Mutations at the interface of a nanobody with LAMTOR5

The surface covered by the nanobody is formed by a helix near the target's amino terminus and the neighbouring strands, with hydrophobic side chains between them and a charged turn at one edge. The target is late endosomal/lysosomal adaptor and MAPK and MTOR activator 5 (LAMTOR5) from Hydroidolina. All structures and binding effects described here are computed, and experiments would be needed to confirm them.

Target sequence: MESKFQAQLEKLMKQDSVTGVVCGDSSGLPLAACGIATHRHAGLVSAIANQASKIFPSLNEVPIICIEGEKTNLLIRSEDKMVLGIFKTKV

Starting nanobody: EVQLVESGGGLVQPGGSLTLSCAASGFTVSLYGMAWYRQAPGKKRELVAGVRFFGSTEYMDSVKGRFTISRDNAKNSVYLQMNSLRAEDTAVYYCAARGILSRKYDYWGQGTLVTVSS

Predicted starting complex, target first:
């Protein structure tokens, strides 16, 4: 199971501009990390996603989150009780 | 270019079985949410079955236990196994794909007709 997630994230790493990918469960337990992302990022992206869902408490799902830096974007999505963080360079 | 091509539709008797196939090109199905929708004459298009990025599945209530969605990464394809078919399953069935960062299914096939009739 862990190696299956790792392999899937490594495929995602091959997409244009992706420099890191991390995946954790809804409690922030790290499941896989690739590139510039580390297991430590799993807890951070999970916490961000959990707090973001509280902004609009009438929503039934966690929003897609974009944290825009000067050179790098971090995109965060929850699905399947999992949190995915994707680091992408800006062009 | 992204393409989804459905096949396997046809005429089948009640209680029969069909397997629908969706061949994908231009993207890797393991990196996408994939789904089958259907639309019967005079009705809205409805989700039949889906498989999410991390592999969990969902089914509409009326097809649970009868239909199975699966993803074959080696063939870059998605299947819908339909068993115990009923007249109300008659519809055009569509394959759809959603990127991991998209909230909606943005890619659709042309549809394949399934007719369940004696």
């Amino acid at each position: 199971m862990e190696s299956k997630f790792q392999a899937q994230l490594e495929k995602l790493m091959k997409q244009d501009s992706v420099t890191g990918v991390v995946c954790g469960d809804s409690s922030g337990l790290p499941l896989a990390a690739c590139g510039i992302a580390t297991h430590r990022h799993a807890g951070l992206v999970s916490a961000i996603a959990n707090q973001a869902s509280k902004i609009f408490p009438s929503l039934n799902e966690v929003p897609i989150i974009c944290i825009e830096g000067e050179k790098t974007n971090l995109l965060i999505r929850s699905e399947d009780k999992m949190v995915l963080g994707i680091f992408k360079t800006k062009v | 270019e992204v393409q989804l091509v459905e096949s396997g539709g046809g005429l089948v008797q009640p209680g029969g079985s069909l397997t629908l196939s969706c061949a994908a090109s231009g993207f890797t199905v393991s990196l996408y949410g994939m789904a089958w929708y259907r639309q019967a004459p005079g009705k809205k298009r409805e989700l039949v079955a889906g498989v999410r990025f991390f592999g969990s599945t969902e089914y509409m209530d009326s097809v649970k236990g009868r239909f199975t969605i699966s993803r074959d990464n080696a063939k870059n394809s998605v299947y819908l196994q339909m068993n115990s078919l009923r007249a109300e399953d008659t519809a055009v069935y569509y394959c759809a794909a959603r990127g991991i960062l998209s909230r909606k299914y943005d890619y659709w096939g042309q549809g394949t007709l399934v007719t369940v009739s004696s």

Numbering is sequential along each chain, with no antibody scheme. In the starting CDR1, Ser30 forms a backbone hydrogen bond with target Gln8, and Leu31 lies against the helix. In CDR2, Phe53 also meets Gln8, Phe54 occupies a largely hydrophobic patch, and Arg52 and Ser56 engage target Asp80. In CDR3, Arg98 pairs with target Glu79, Ile100 and Ser102 form backbone hydrogen bonds with target Arg77, Leu101 rests on the strands, and Arg103 reaches target Glu61. Each mutant is made from, and compared with, the best design so far, called the baseline.

The mutant R52G, F53L, L101F, R103S ranks about level with the baseline, which is kept. The binder gives up salt bridges to target Asp80 and Glu61, and Leu53 engages target Glu79 in place of Gln8. Meanwhile binder Phe101 extends to target Lys88, and Gly55 gains a backbone hydrogen bond with Asp80. These losses and gains may roughly cancel.

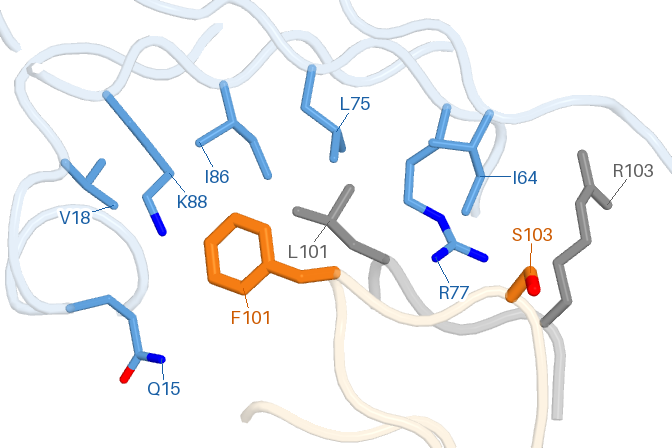
L101F and R103S near target Ile64, Leu75, Ile86 and Lys88, with old side chains in gray, new ones in orange and target residues in blue. Here and below, any dashes link polar atoms that lie close in one sampled model; the text counts only contacts that most of the models share.

With F53A and R103D, the design ranks far lower and is set aside. Alanine removes the ring lying against target Gln8, and aspartate reverses the charge that pairs with target Glu61. Lost packing and repulsion are both plausible causes, although the mutant cannot be placed reliably on the target.

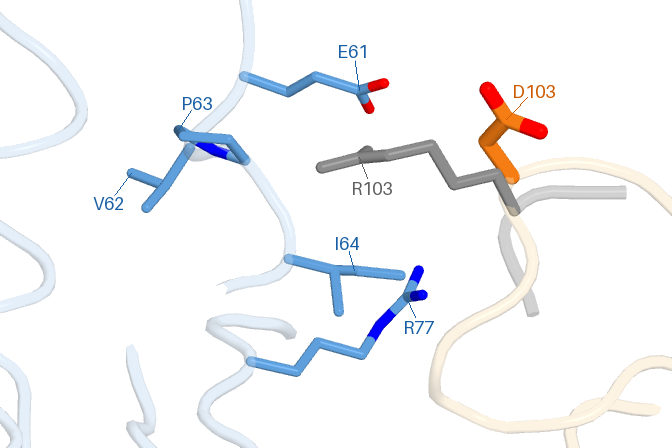
R103D, laid onto the baseline pose, near target Glu61, Val62 and Ile64.

Combining R52K, F53W, G55S and S102K gives a poorer predicted binder. Binder Lys52 keeps the salt bridge to target Asp80, Lys102 keeps the backbone bond to target Arg77, and Trp53 spreads onto target Leu12 and Leu84. Position 55 loses only a marginal contact. The contacts do not explain the decline, and the baseline stands.

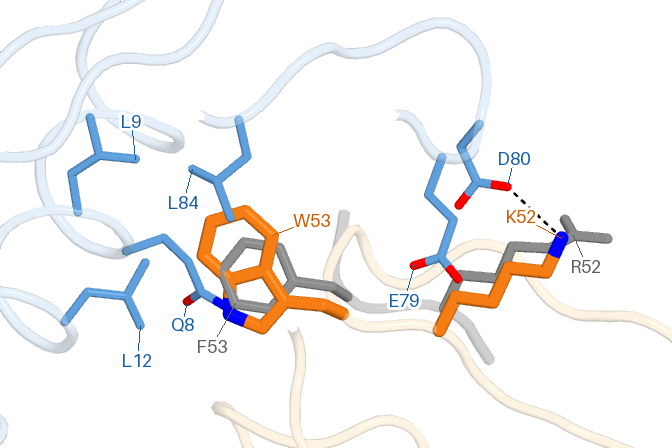
F53W and R52K near target Gln8, Leu12, Glu79, Asp80 and Leu84.

The mutant L31G, R98Q, I100F, R103D scores below the baseline. It removes the leucine covering target Lys11, Leu12 and Gln15, takes away the positive partners of target Glu79 and Glu61, and enlarges the side chain over target Leu84. Its own contacts are uncertain, and any of these changes could contribute.

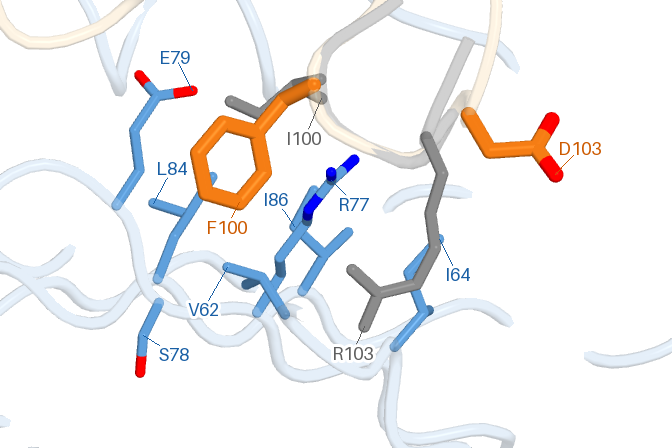
I100F and R103D near target Ile64, Arg77, Leu84 and Ile86.

The pair R52G and S56R ranks higher and becomes the baseline. Gly52 only grazes target Glu79 and Asp80, so the salt bridge is lost, while Arg56 lies against Asp80 where serine formed hydrogen bonds. Binder Phe54 gains contact with Glu79. Moving the long side chain may let CDR2 fit the turn better, despite the like charge of target Lys81 nearby, but the two effects cannot be separated.

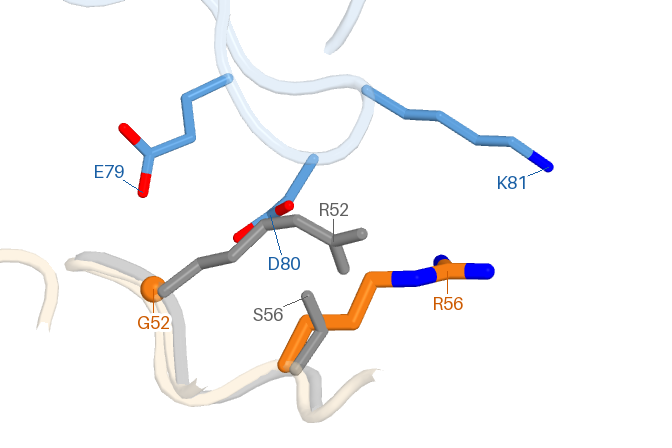
R52G and S56R beside target Glu79, Asp80 and Lys81.

When F54I and R56H are introduced, the modelled interaction gets much weaker, and neither is retained. Binder Phe54 ordinarily contacts target Phe5, Cys23, Glu79 and Met82, a span that a shorter, branched isoleucine may fail to fill. Histidine also has less reach and charge than arginine beside target Asp80. No dependable pose is available to check either idea.

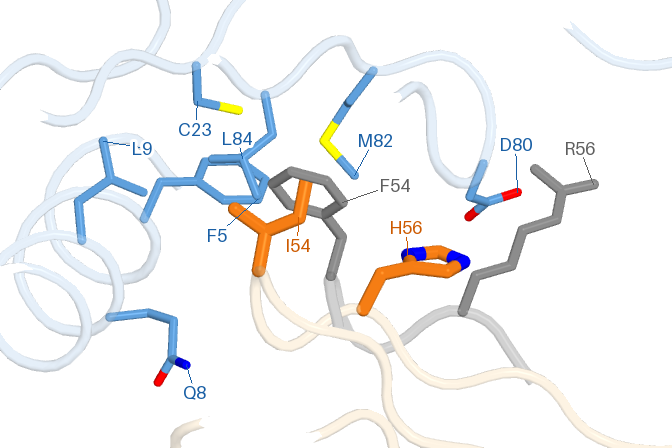
F54I and R56H near target Phe5, Cys23, Asp80 and Met82.

Together, S30I, R98L, G99E and L101I are predicted to be very harmful, leaving the binding geometry unresolved. Leucine cannot replace the salt bridge from binder Arg98 to target Glu79, and glutamate adds bulk and charge where glycine only skims target Arg77. The other mutations alter residues that meet target Gln8, Leu75 and Ile86, so the cause may be shared.

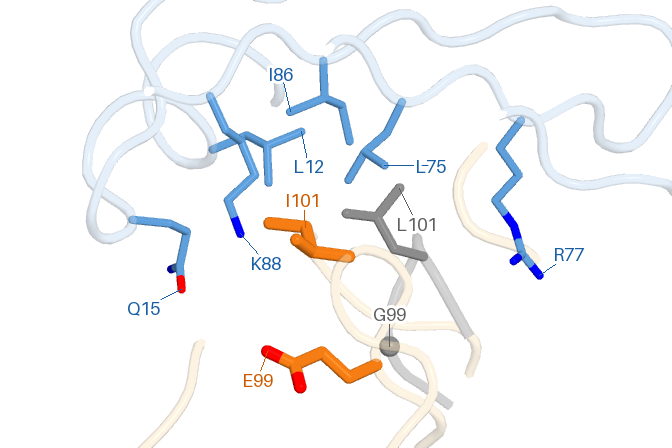
L101I and G99E near target Leu75, Arg77 and Ile86.

The mutant G52R, G99S, L101F, R103T ranks lower. Binder Arg52 recovers its salt bridge to target Asp80, and Phe101 adds target Lys88, while positions 99 and 103 keep their contacts. Binder Phe54, however, loses target Glu79, which suggests that arginine at 52 competes for that space. An added salt bridge does not guarantee a better prediction.

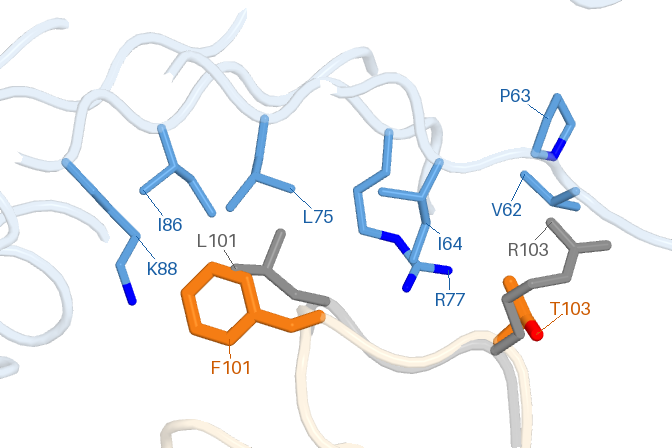
L101F and R103T near target Ile64, Leu75, Ile86 and Lys88.

Pairing R56S with L101F yields a poorer predicted binder. Ser56 still touches target Asp80 and removes the like charge near target Lys81, and Phe101 spreads from target Leu75 and Ile86 to Ile76, Arg77 and Leu84. These contacts offer no clear explanation. Binder Arg56 may be useful, though this pair does not isolate it, and it stays in the baseline.

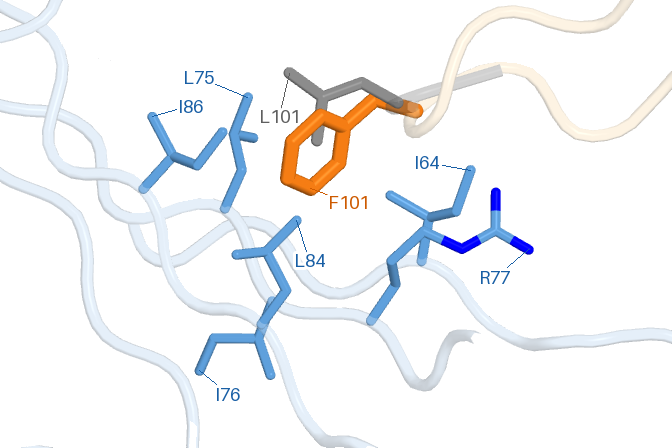
L101F near target Leu75, Ile76, Arg77, Leu84 and Ile86.

With L31E, F54V, L101F and R103K, the design scores far below the baseline and has no well-defined position on the target. Valine offers much less surface than phenylalanine to target Phe5, Cys23 and Met82, and glutamate puts a charge where leucine covered target Leu12. Lost hydrophobic contact is a reasonable inference, although the CDR3 mutations may also matter.

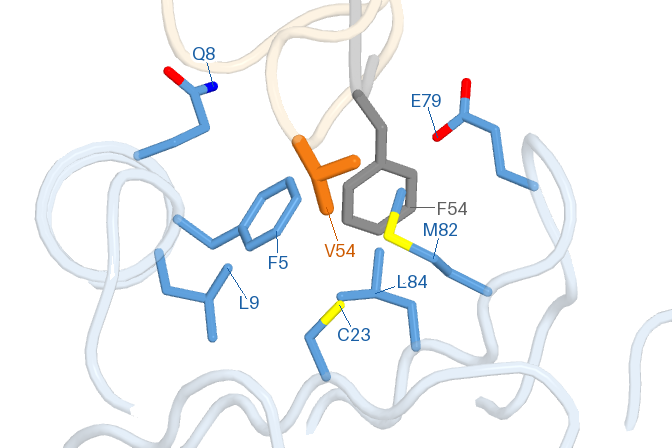
F54V near target Phe5, Leu9, Cys23 and Met82.

The mutant L31Q, F54W, L101W, S102Q ranks far lower, again without a trustworthy pose. Tryptophan is aromatic but may be too large for the site by target Phe5 and Met82, or for that over target Leu75 and Ile86. Binder Gln31 also makes a nonpolar contact with the helix more polar.

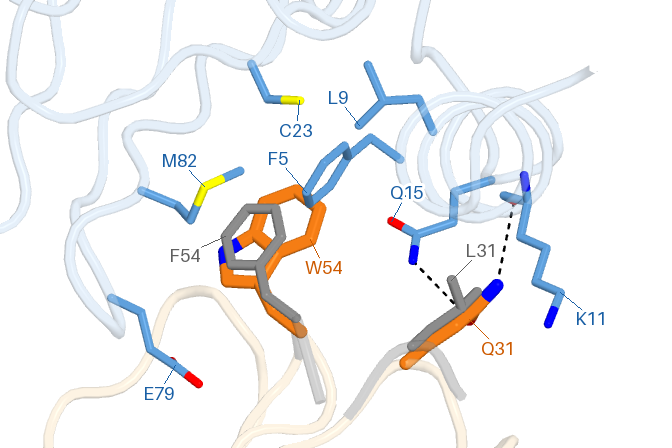
F54W and L31Q near target Phe5, Lys11, Gln15, Cys23 and Met82.

L31I and I100V together make a better predicted binder and are carried forward. Binder Ile31 keeps target Leu12 and Gln15 but leaves Lys11. Val100 retains its backbone bond to target Arg77 and its contact with Leu84, while no longer lying against Arg77. Compact, beta-branched side chains may suit these sites, but the reduced contacts do not themselves explain the gain.

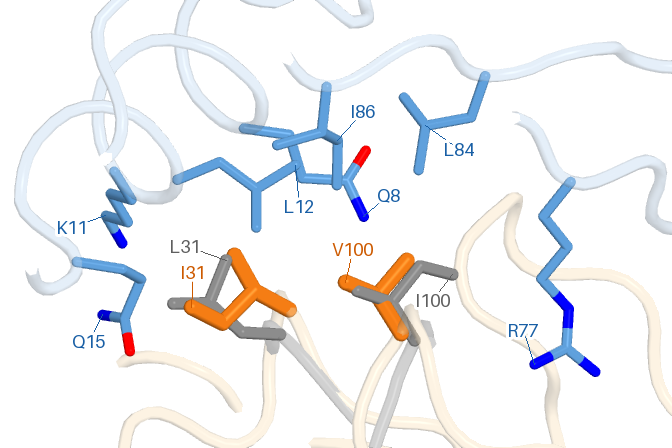
I100V and L31I near target Lys11, Leu12, Gln15, Arg77 and Leu84.

The pair I31F and F53N is predicted to be strongly harmful. In the current baseline, binder Phe53 bridges helix and strand, touching target Gln8, Leu9, Leu12 and Leu84. A small, polar asparagine probably suits these leucines poorly, and a ring at binder position 31 could crowd the helix. The mutant's placement is too uncertain to tell.

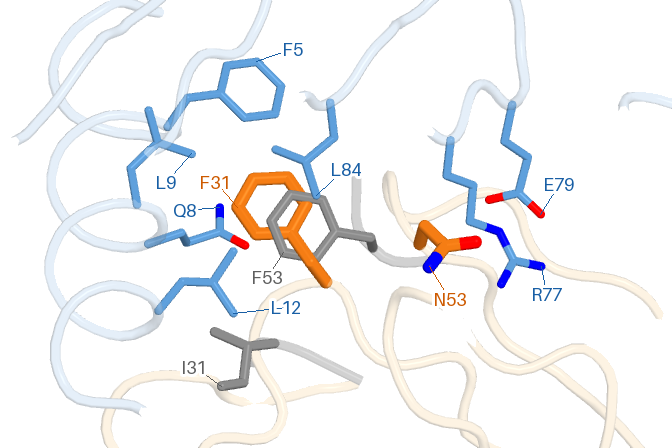
I31F and F53N near target Gln8, Leu9, Leu12 and Leu84.

With G33S, L101F, S102T and R103S, the modelled interaction gets stronger, and this mutant becomes the baseline. Ser33 forms a hydrogen bond to target Glu79 where glycine had no stable contact. Phe101 leaves target Leu75, keeps Ile86 and reaches Leu12, Val18 and Lys88. Thr102 preserves the backbone bond to target Arg77, and Ser103 trades a salt bridge with target Glu61 for contact with Ile64. Binder Phe54 also gains target Gln8 and Leu9, while Ile31 loses Leu12. Since earlier mutants containing L101F bring no improvement, any benefit from that ring probably depends on its surroundings.

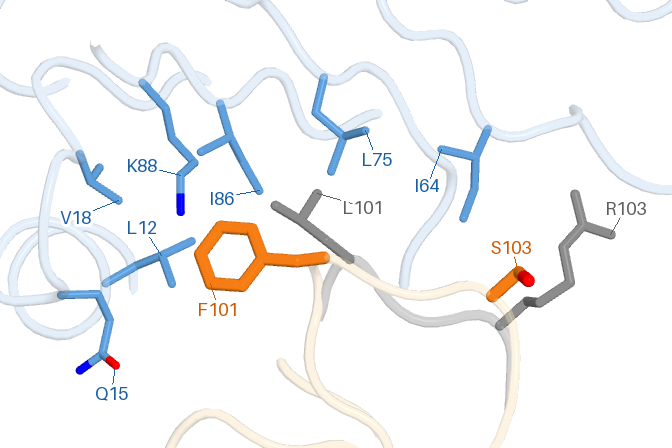
L101F and R103S near target Leu12, Val18, Ile64, Ile86 and Lys88.

The mutant G52R, F53E, F54I, R98Y scores far below this baseline and cannot be positioned with confidence. Both CDR2 rings are removed, along with the salt bridge from binder Arg98 to target Glu79. Glutamate at 53 would also face target leucines and Glu79 itself, a presumably unfavourable setting for a negative charge.

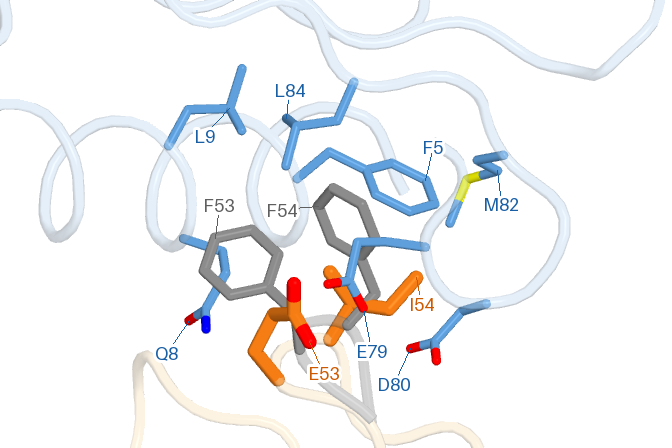
F54I and F53E, laid onto the baseline pose, near target Phe5, Leu9, Glu79 and Met82.

Introducing F54L and S103F produces a much poorer predicted binder. Leu54 keeps target Phe5, Glu79, Asp80 and Met82 but no longer reaches Gln8, Leu9 or Cys23, whereas Phe103 touches target Ile64 as serine did. Binder Phe53, Val100 and Phe101 lose contacts too. This points to underfilling at position 54, without excluding a cost from the bulk at 103.

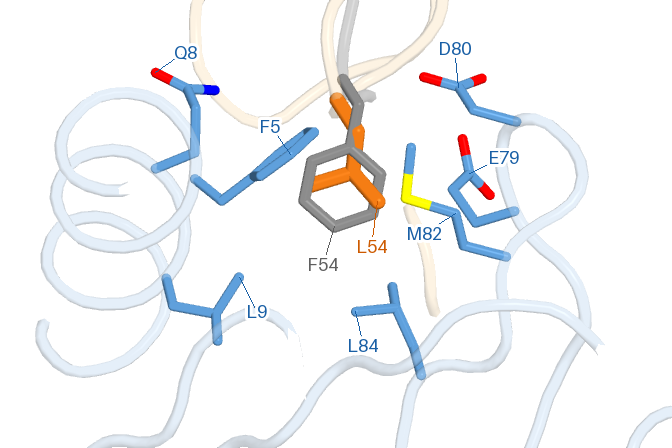
F54L near target Phe5, Gln8, Leu9 and Met82.

F53R with F101Y ranks far lower and gives no reliable geometry. Arginine brings a charge to the site lined by target Leu9, Leu12 and Leu84, and tyrosine adds a hydroxyl to the ring beside target Val18 and Ile86. Burying either polar group without a partner could be costly.

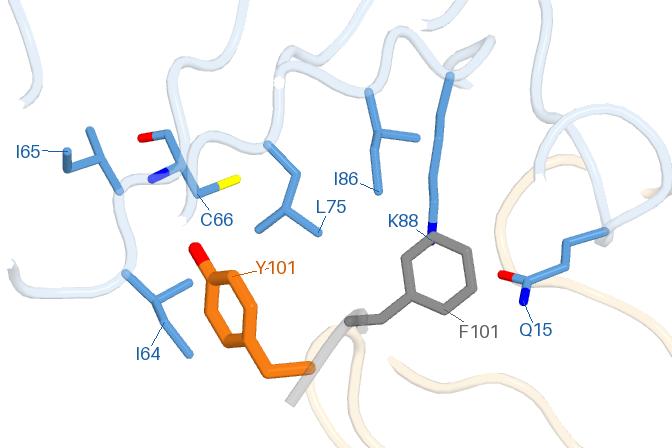
F101Y near target Gln15, Leu75, Ile86 and Lys88.

The set F53Y, R98L, G99S, V100I is predicted to be very harmful, and its contacts are unresolved. Leucine cannot pair with target Glu79, while the other mutations each add a little bulk near target Leu12, Arg77 or Leu84. Either the missing charge or crowding could be responsible.

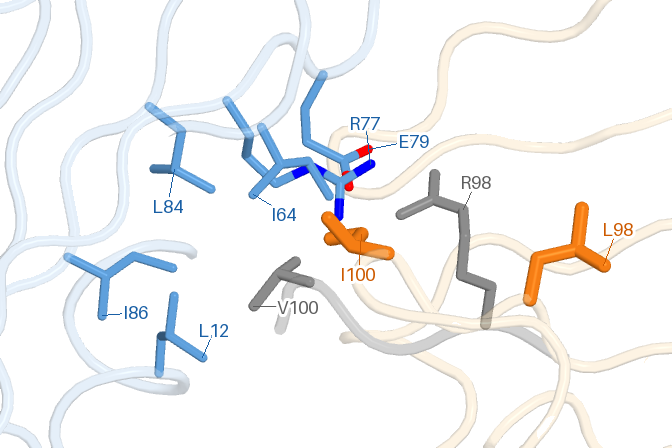
V100I and R98L, laid onto the baseline pose, near target Arg77, Glu79 and Leu84.

With G55D and R98L, the modelled interaction gets much weaker, and the baseline is kept. Asp55 maintains the backbone bond to target Asp80, but Leu98 loses the salt bridge to target Glu79 and only brushes Arg77. Binder Phe53 and Val100 also lose target Leu9 and Glu79, respectively. The salt bridge may outweigh any repulsion between binder Arg98 and target Arg77, although a new acid beside Asp80 could also hurt.

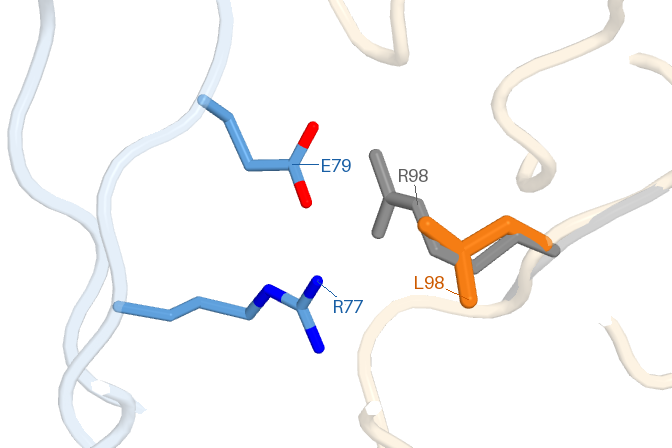
R98L beside target Arg77 and Glu79.

The best design overall carries L31I, G33S, R52G, S56R, I100V, L101F, S102T and R103S. It ranks far higher than the starting nanobody, and its interface is predicted with moderate confidence.

Final nanobody: EVQLVESGGGLVQPGGSLTLSCAASGFTVSIYSMAWYRQAPGKKRELVAGVGFFGRTEYMDSVKGRFTISRDNAKNSVYLQMNSLRAEDTAVYYCAARGVFTSKYDYWGQGTLVTVSS

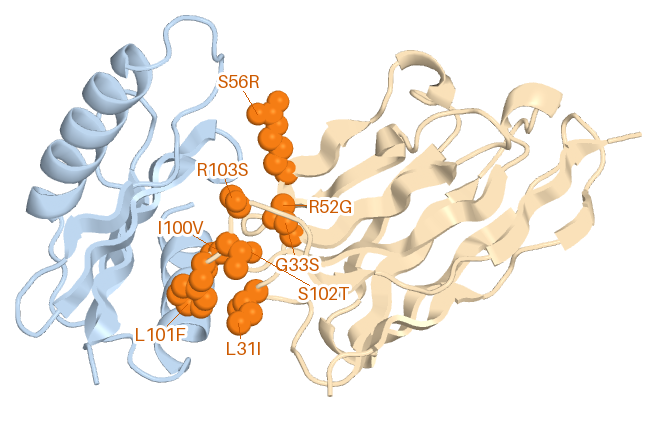
The whole final complex, with the target in pale blue, the binder in pale orange and the side chains that differ from the start as orange spheres.

The predictions favour a binder that fills the hydrophobic surface between helix and strands with closely fitted side chains, although no mutation is tested alone. Binder Phe54 covers target Phe5, Leu9, Cys23 and Met82, and Phe53 covers target Leu9, Leu12 and Leu84. Binder Val100 and Phe101 extend this layer towards target Val18 and Ile86, with Ile31 resting on the helix. Around it, the favoured design meets target Glu79 with a positive Arg98 and the hydroxyl of Ser33, combines Gly52 with Arg56 beside target Asp80, and keeps backbone hydrogen bonds with target Gln8, Arg77 and Asp80. A small serine suffices at binder position 103, where the salt bridge appears dispensable.

The predictions argue against replacing binder Phe54, whether with an aliphatic residue or with tryptophan, and against removing the charge of Arg98 or enlarging Gly99. At position 53, leucine is tolerated in one combination, but mutants with alanine, tryptophan, tyrosine or other polar or charged residues all rank lower. The same holds for every mutant that adds an acidic side chain, so new negative charge is best avoided on this face of the binder.